A minibinder against a lipoyl-binding domain-containing protein

The target was a lipoyl-binding domain-containing protein from a Deltaproteobacteria bacterium.

Target sequence: MLQYNLKIGNNTKQIRADLDLESGKGTIETGDSKFQIGFQQITAGLYRLTVSGQAYNVRVDGNGKGKFIFVNGNTYSVEDVPPLKARPSRGKTILESPGEVTPPMPSVVVRVLVKEGDHVEKGQGLVVVTAMKMETTLKAPYSGTIRRINTAPEAKVMPGDILVEIEPEEQRHE

Starting binder sequence: SNSIEELFKSLKKALEEGIPAEEALILAFMFAIIYAKETGNEEKIEEIAEEVLKEASKIIEEFEKNN

Structure prediction before any mutation:
Amino acid sequence: MLQYNLKIGNNTKQIRADLDLESGKGTIETGDSKFQIGFQQITAGLYRLTVSGQAYNVRVDGNGKGKFIFVNGNTYSVEDVPPLKARPSRGKTILESPGEVTPPMPSVVVRVLVKEGDHVEKGQGLVVVTAMKMETTLKAPYSGTIRRINTAPEAKVMPGDILVEIEPEEQRHE
Amino acid sequence: SNSIEELFKSLKKALEEGIPAEEALILAFMFAIIYAKETGNEEKIEEIAEEVLKEASKIIEEFEKNN
């Protein structure tokens, strides 16, 4: 159960949320209004949100890149035509890197959680960055050994900067 | 492209299309929840939501001043 007091001009709005993360259902109260909310994962990184009968699709990758796609109450998704020059081979390579440790937006590094030579598991925190007063922990996209750390506290970093290089662990049955 | 900038652009567009400020705040909150889950920051969901809501509130205030 979450509660927030937000100042908008001379007014204060209270938001009270009761959300069950397992079921993806809940309610949000703000002022005299009460909204039924839901979210459902459709596939990796793609969610459907419902707010009192309005449906929204949200795509977020593992490092926080995402956007809303407005869908006016319909379940249909509209696939955008990719830019004409954006028809390369599928992905960069057949062995496309499963992900890079890069910030989702222009950020400042707060701290580095690992050292070169450390073993890390997929999902383990590597670097904490901040943007717009939000801290985001960038996580390992796969298990492996930290090969190189390309950043430091207080560094200004941009999307596409590779902050940590991980040597992948060979995939074996144990 | 920057996912947080895209969120706030989407919120501005929603306000321009007539979505009430209260619903825009709810959308920002729901994005913060999903953002926390997808980035592995579920333990910080309250802090993330607070910061996203603060920025959304500023956007709403500026929108209401300017139309």

All structures and binding effects described here were predicted by computation, and none was measured.

The first step, p.Ser10Glu + p.Glu50Gln, brought no predicted gain or loss in binding. In the binder's first helix, Ser10 had made no lasting contact, whereas glutamate reached target Phe70. In the third helix, Gln50 gave up the contact that Glu50 had made with target Tyr4. The changes may have offset each other, or both may have mattered little. The starting design remained the current lead.

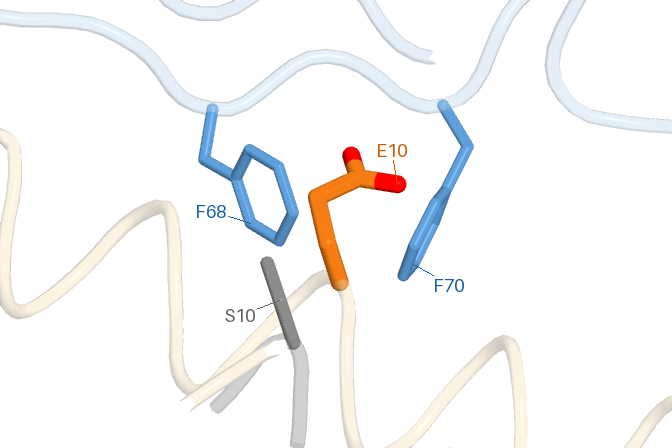
The p.Ser10Glu site near target Phe68 and Phe70, with the old side chain gray, the new one orange and target residues blue. In every panel, a dashed line is a polar contact in that particular model; a bond that most other predictions lack is treated as absent in the text.

The sequence containing p.Leu25Met + p.Lys44Gln was predicted to bind more loosely and was set aside. Leu25, in the binder's second helix, had rested on target Leu6 and Ile15. Methionine kept Leu6 but traded Ile15 for Ile8, and the binder shifted. The loop substitution removed only a faint contact with target Glu135. Flexible methionine may have filled this hydrophobic site less snugly than leucine.

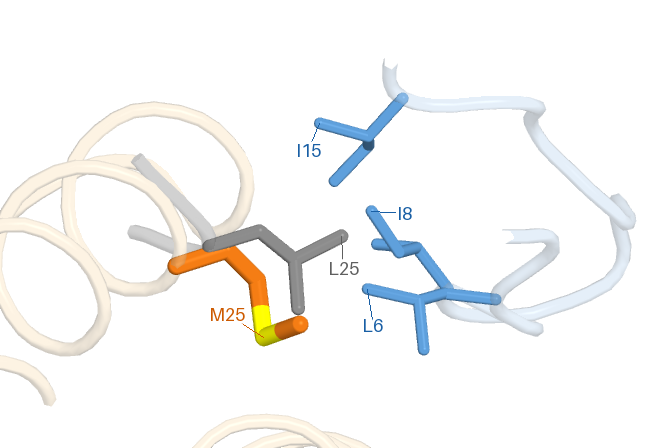
The p.Leu25Met site with target Leu6, Ile8 and Ile15.

With p.Ser10Gly + p.Ile19Val + p.Leu25Val, predicted affinity fell sharply, and the variant was discarded. No reliable binding arrangement emerged, so its contacts could not explain the loss. Valine might have fallen short of target Leu6 and Ile15, and glycine might have destabilized the binder's first helix. The binder's loop residue Ile19 had only grazed target Tyr56.

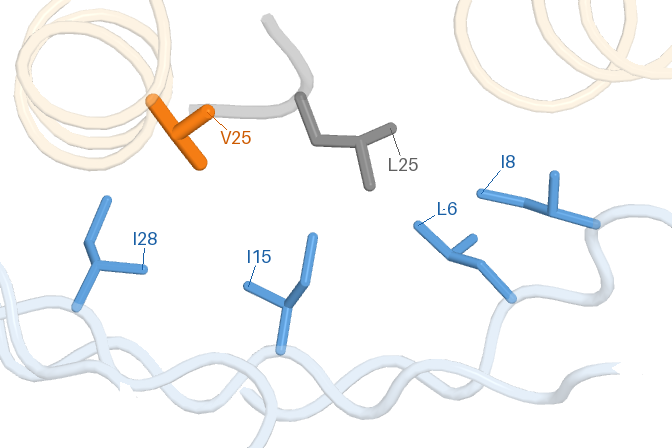
The p.Leu25Val variant overlaid on the earlier pose, with target Leu6, Ile8, Ile15 and Ile28.

Against the current lead, p.Met30Leu + p.Tyr35Trp likely won on predicted binding, and both mutations were carried forward. Both lay in the second helix. Leu30 kept methionine's contacts with target Ile37 and Leu49 but lost Phe39. Tyr35 had simply leaned on target Gly64, whereas tryptophan also hydrogen-bonded to that residue's backbone and reached target Met134. A broad ring bearing a hydrogen-bond donor plausibly suited the exposed backbone beside a glycine, although the leucine could also have contributed.

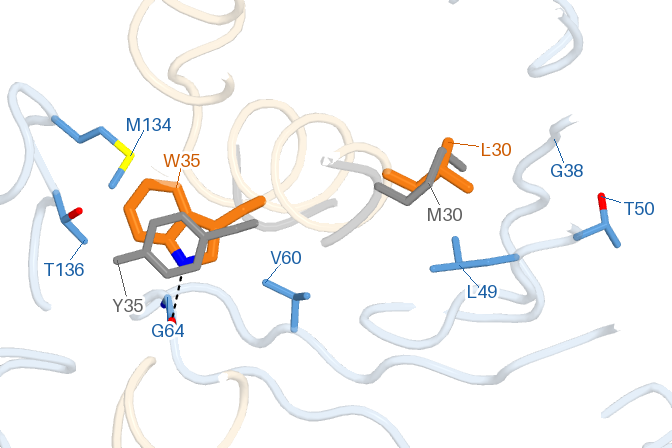
The p.Tyr35Trp and p.Met30Leu sites with target Leu49, Val60, Gly64 and Met134.

The p.Ile4Leu + p.Leu7Lys variant appeared in the model to have far lower affinity than the current lead and was not kept. In the first helix, Ile4 had touched target Met105, and Leu7 had lain across target Gly66, Lys67 and Phe68. Neither replacement held a contact. The binder shifted, and its Glu22 lost a salt bridge to target Lys13. A positive charge was probably ill suited to a site beside an aromatic ring and another lysine.

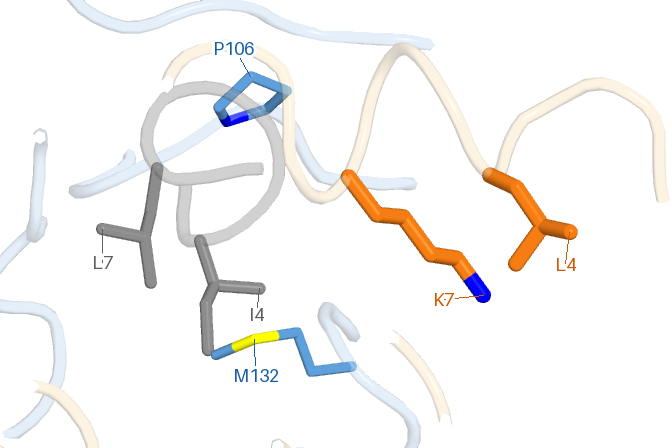
The p.Leu7Lys and p.Ile4Leu sites, with the old binder overlaid on the new pose, and target Pro106 and Met132.

The p.Phe31Trp + p.Glu64Lys variant was dropped, being predicted to bind worse. Phe31, in the second helix, had sat against target Val58, Val60 and Phe68, but tryptophan merely brushed the stretch from Val58 to Val60. The hydrogen bond from binder Ser10 to the target Phe68 backbone also disappeared. Since binder Glu64 had scarcely reached target Ile8, a poor fit of the larger ring seemed the likelier cause.

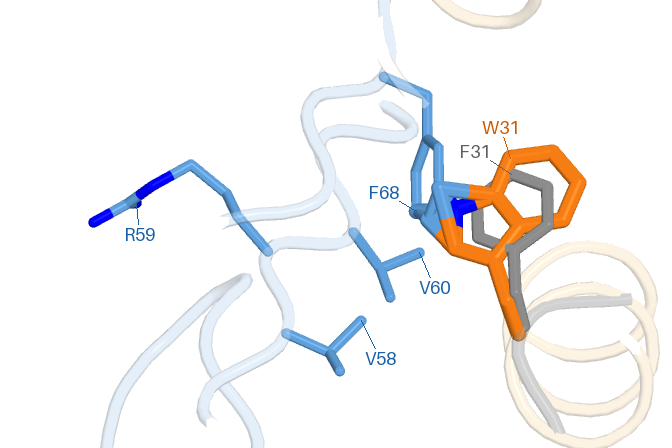
The p.Phe31Trp site, with the old binder overlaid on the new pose, and target Val58, Arg59, Val60 and Phe68.

The sequence containing p.Leu7Ala + p.Phe29Leu + p.Leu53Ala bound far more loosely in the prediction and was rejected. Phe29, in the second helix, had spanned target Leu2, Tyr4, Ala17 and Ile28, while Leu53, in the third, had covered target Tyr4, Leu6 and Ile15. The binder now docked differently, with Leu29 on target Leu49, Ala53 on target Ile69 and Ala7 away from target Phe68. Shrinking these side chains together probably removed too much of the hydrophobic surface that had positioned it.

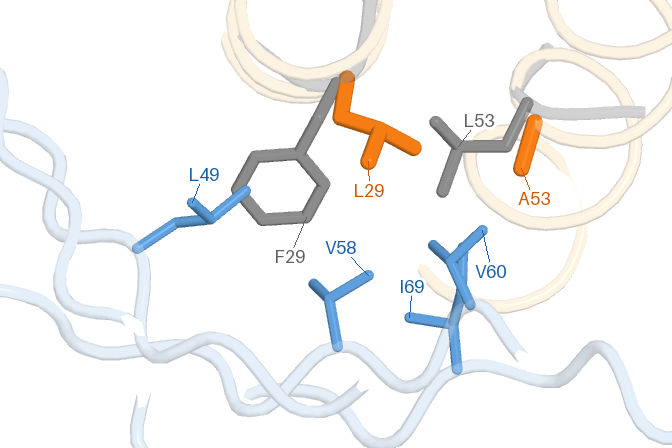
The p.Phe29Leu and p.Leu53Ala sites, with the old binder overlaid on the new pose, and target Leu49, Val58, Val60 and Ile69.

With p.Leu7Tyr + p.Glu55Asn, computed affinity fell, and the current lead stood. Tyrosine only skimmed target Gly66, abandoning leucine's contacts with target Lys67 and Phe68. In the third helix, Asn55 lost the contact with target Met132. The binder shifted, again breaking the salt bridge to target Lys13. Lysine, alanine and tyrosine had now each accompanied a loss at binder position 7, suggesting a need for a medium-sized aliphatic residue, though none was tested alone.

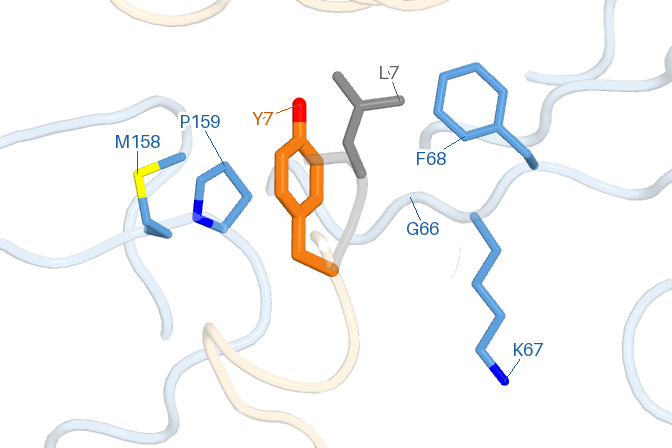
The p.Leu7Tyr site with target Gly66, Lys67, Phe68, Met158 and Pro159.

Against the current lead, p.Phe29Leu + p.Phe31Ile + p.Trp35Tyr likely lost on predicted binding and was not adopted. Leu29 made only glancing contact with target Ile15, Ala17 and Ile28. Ile31 retained target Val58 and Phe68 but not Val60. Restoring Tyr35 forfeited the hydrogen bond to the target Gly64 backbone and the contact with Met134. Each smaller side chain in this second-helix set engaged less of the target, so the loss may have been shared.

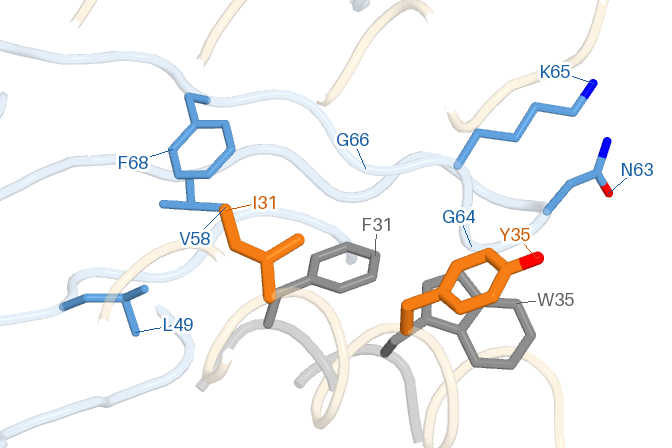
The p.Trp35Tyr and p.Phe31Ile sites with target Val58, Gly64, Gly66 and Phe68.

The predicted affinity of the p.Ser1Trp + p.Phe29Ile + p.Glu64Leu variant was far lower than that of the current lead, which was retained. The variant could not be placed on the target with any certainty. Binder Ser1 and Glu64 had made little or no contact, so suspicion fell on position 29. As with leucine, a smaller aliphatic group may have failed to cover the broad patch around target Tyr4 and Ile28.

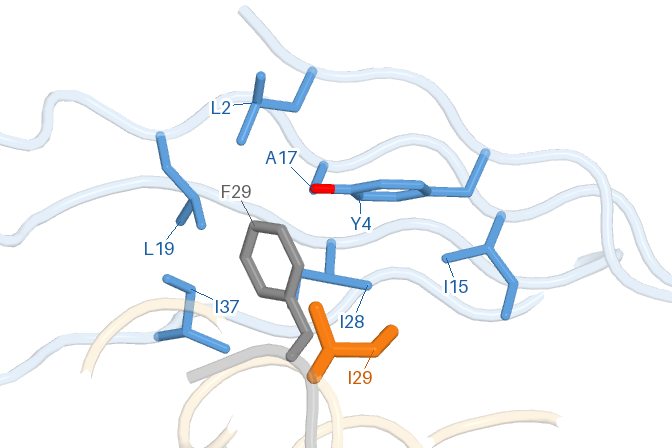
The p.Phe29Ile site with target Leu2, Tyr4, Ala17 and Ile28.

The p.Ile26Tyr + p.Leu53Ile variant was predicted to bind far worse and was also dropped. Ile26, in the second helix, had nestled among target Ile28, Thr30, Phe35 and Val51. With no dependable pose for the variant, the cause remained uncertain. Tyrosine may have been too bulky for that site, and isoleucine, which branches close to the backbone, may have fitted poorly against target Tyr4 and Leu6.

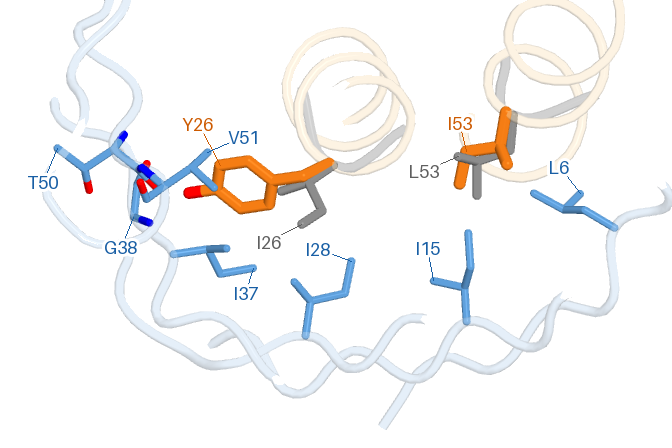
The p.Ile26Tyr and p.Leu53Ile variant overlaid on the earlier pose, with target Leu6, Ile15, Ile28 and Val51.

The sequence containing p.Glu17Thr + p.Glu61Arg was expected to bind more loosely and was left behind. In the first helix, position 17 only exchanged a marginal contact with target Phe70 for one with Asn74. Glu61, in the third helix, had lain against target Ile8 and Gly9 and hydrogen-bonded to the Gly9 backbone. Arginine did none of this, probably because its side chain donates hydrogen bonds and could not replace a carboxylate acceptor.

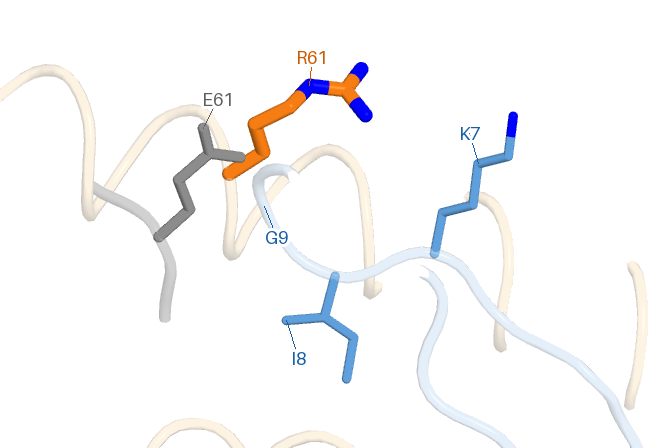
The p.Glu61Arg site with target Lys7, Ile8 and Gly9.

With p.Glu22Asp + p.Lys37Ile, predicted affinity rose, and the variant became the current lead. Near the start of the second helix, aspartate preserved the salt bridge to target Lys13 and the packing against Thr30 and Phe35, while adding a hydrogen bond to Thr30. The shorter side chain apparently placed its carboxylate within reach of both polar partners. Farther along, isoleucine touched target Phe39 as lysine had, but offered the ring a wholly nonpolar neighbor. Either mutation could have produced the gain.

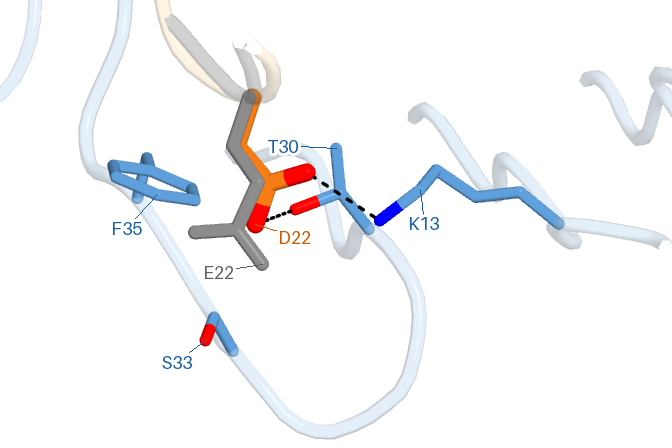
The p.Glu22Asp site with target Lys13, Thr30, Ser33 and Phe35.

Against the current lead, p.Ile26Val + p.Ile33Val + p.Ile34Val likely won on predicted binding and took its place. All lay in the second helix. Val26 kept target Ile28, Phe35 and Val51 but released Thr30. Val33 kept target Leu19 and Phe39, and Val34 kept target Phe39, Tyr47 and Leu49 but released Val60. Binder Trp35 now reached that valine, and binder Lys44 met target Met134. The contacts did not clearly explain the gain, although slightly smaller side chains may have let the helix settle more comfortably.

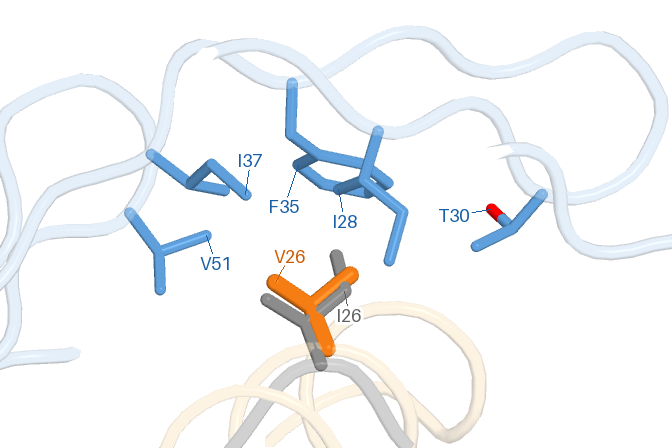
The p.Ile26Val site with target Ile28, Thr30, Phe35, Ile37 and Val51.

The modelled affinity of the p.Ser3Ala + p.Ile19Lys variant seemed about the same as that of the current lead, so neither mutation was kept. In the first helix, Ala3 replaced serine's faint contacts with packing and a backbone hydrogen bond to target Gly64. In the loop, Lys19 hydrogen-bonded to target Tyr56, which isoleucine had only grazed. Binder Trp35, however, lost its own bond to the target Gly64 backbone, perhaps cancelling these additions.

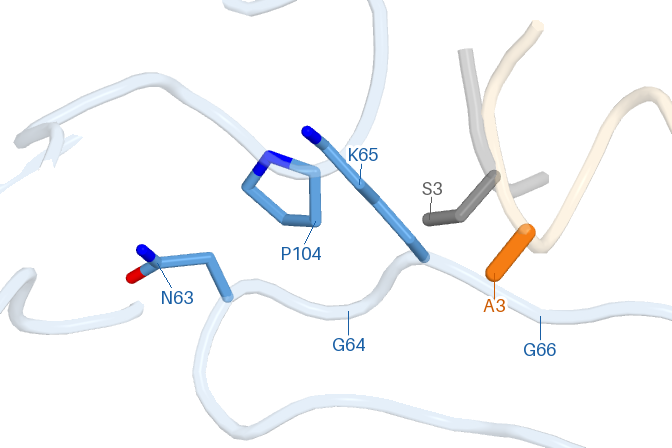
The p.Ser3Ala site with target Gly64, Lys65, Gly66 and Pro104.

The best design overall thus carried p.Glu22Asp + p.Ile26Val + p.Met30Leu + p.Ile33Val + p.Ile34Val + p.Tyr35Trp + p.Lys37Ile, all in the second helix. It was predicted to bind far better than the starting design, and its interface was modelled with confidence.

Final binder sequence: SNSIEELFKSLKKALEEGIPADEALVLAFLFAVVWAIETGNEEKIEEIAEEVLKEASKIIEEFEKNN

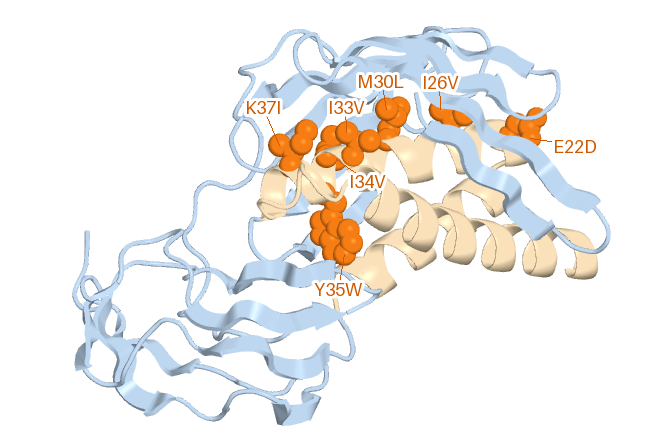
The final complex, with the target pale blue, the binder pale orange and side chains that differ from the start as orange spheres.

The predictions favored a binder whose second helix laid closely fitted hydrophobic side chains on the target's strands. Phenylalanine suited binder position 29, over target Leu2, Tyr4 and Ile28, and position 31, against target Val58, Val60 and Phe68. Tryptophan at 35 combined packing on target Met134 with a hydrogen bond to the Gly64 backbone. Around these rings, the preferred binder residues were valine at 26, 33 and 34, leucine at 25 and 30, and isoleucine at 37. The flanking helices contributed Leu7 against target Phe68 and Leu53 against target Tyr4 and Leu6. Acidic residues secured the edges, with Asp22 at target Lys13 and Thr30, Glu38 at target Tyr47 and Glu61 at the target Gly9 backbone.

The predictions disfavored variants that replaced the binder's leucines at 7, 25 or 53, shrank Phe29, resized Phe31, put a bulky ring at 26 or reversed the charge at 61. Because mutations were always made in groups, these preferences were inferences, and together they suggested that this target rewarded matching size and shape more than added bulk or additional peripheral contacts.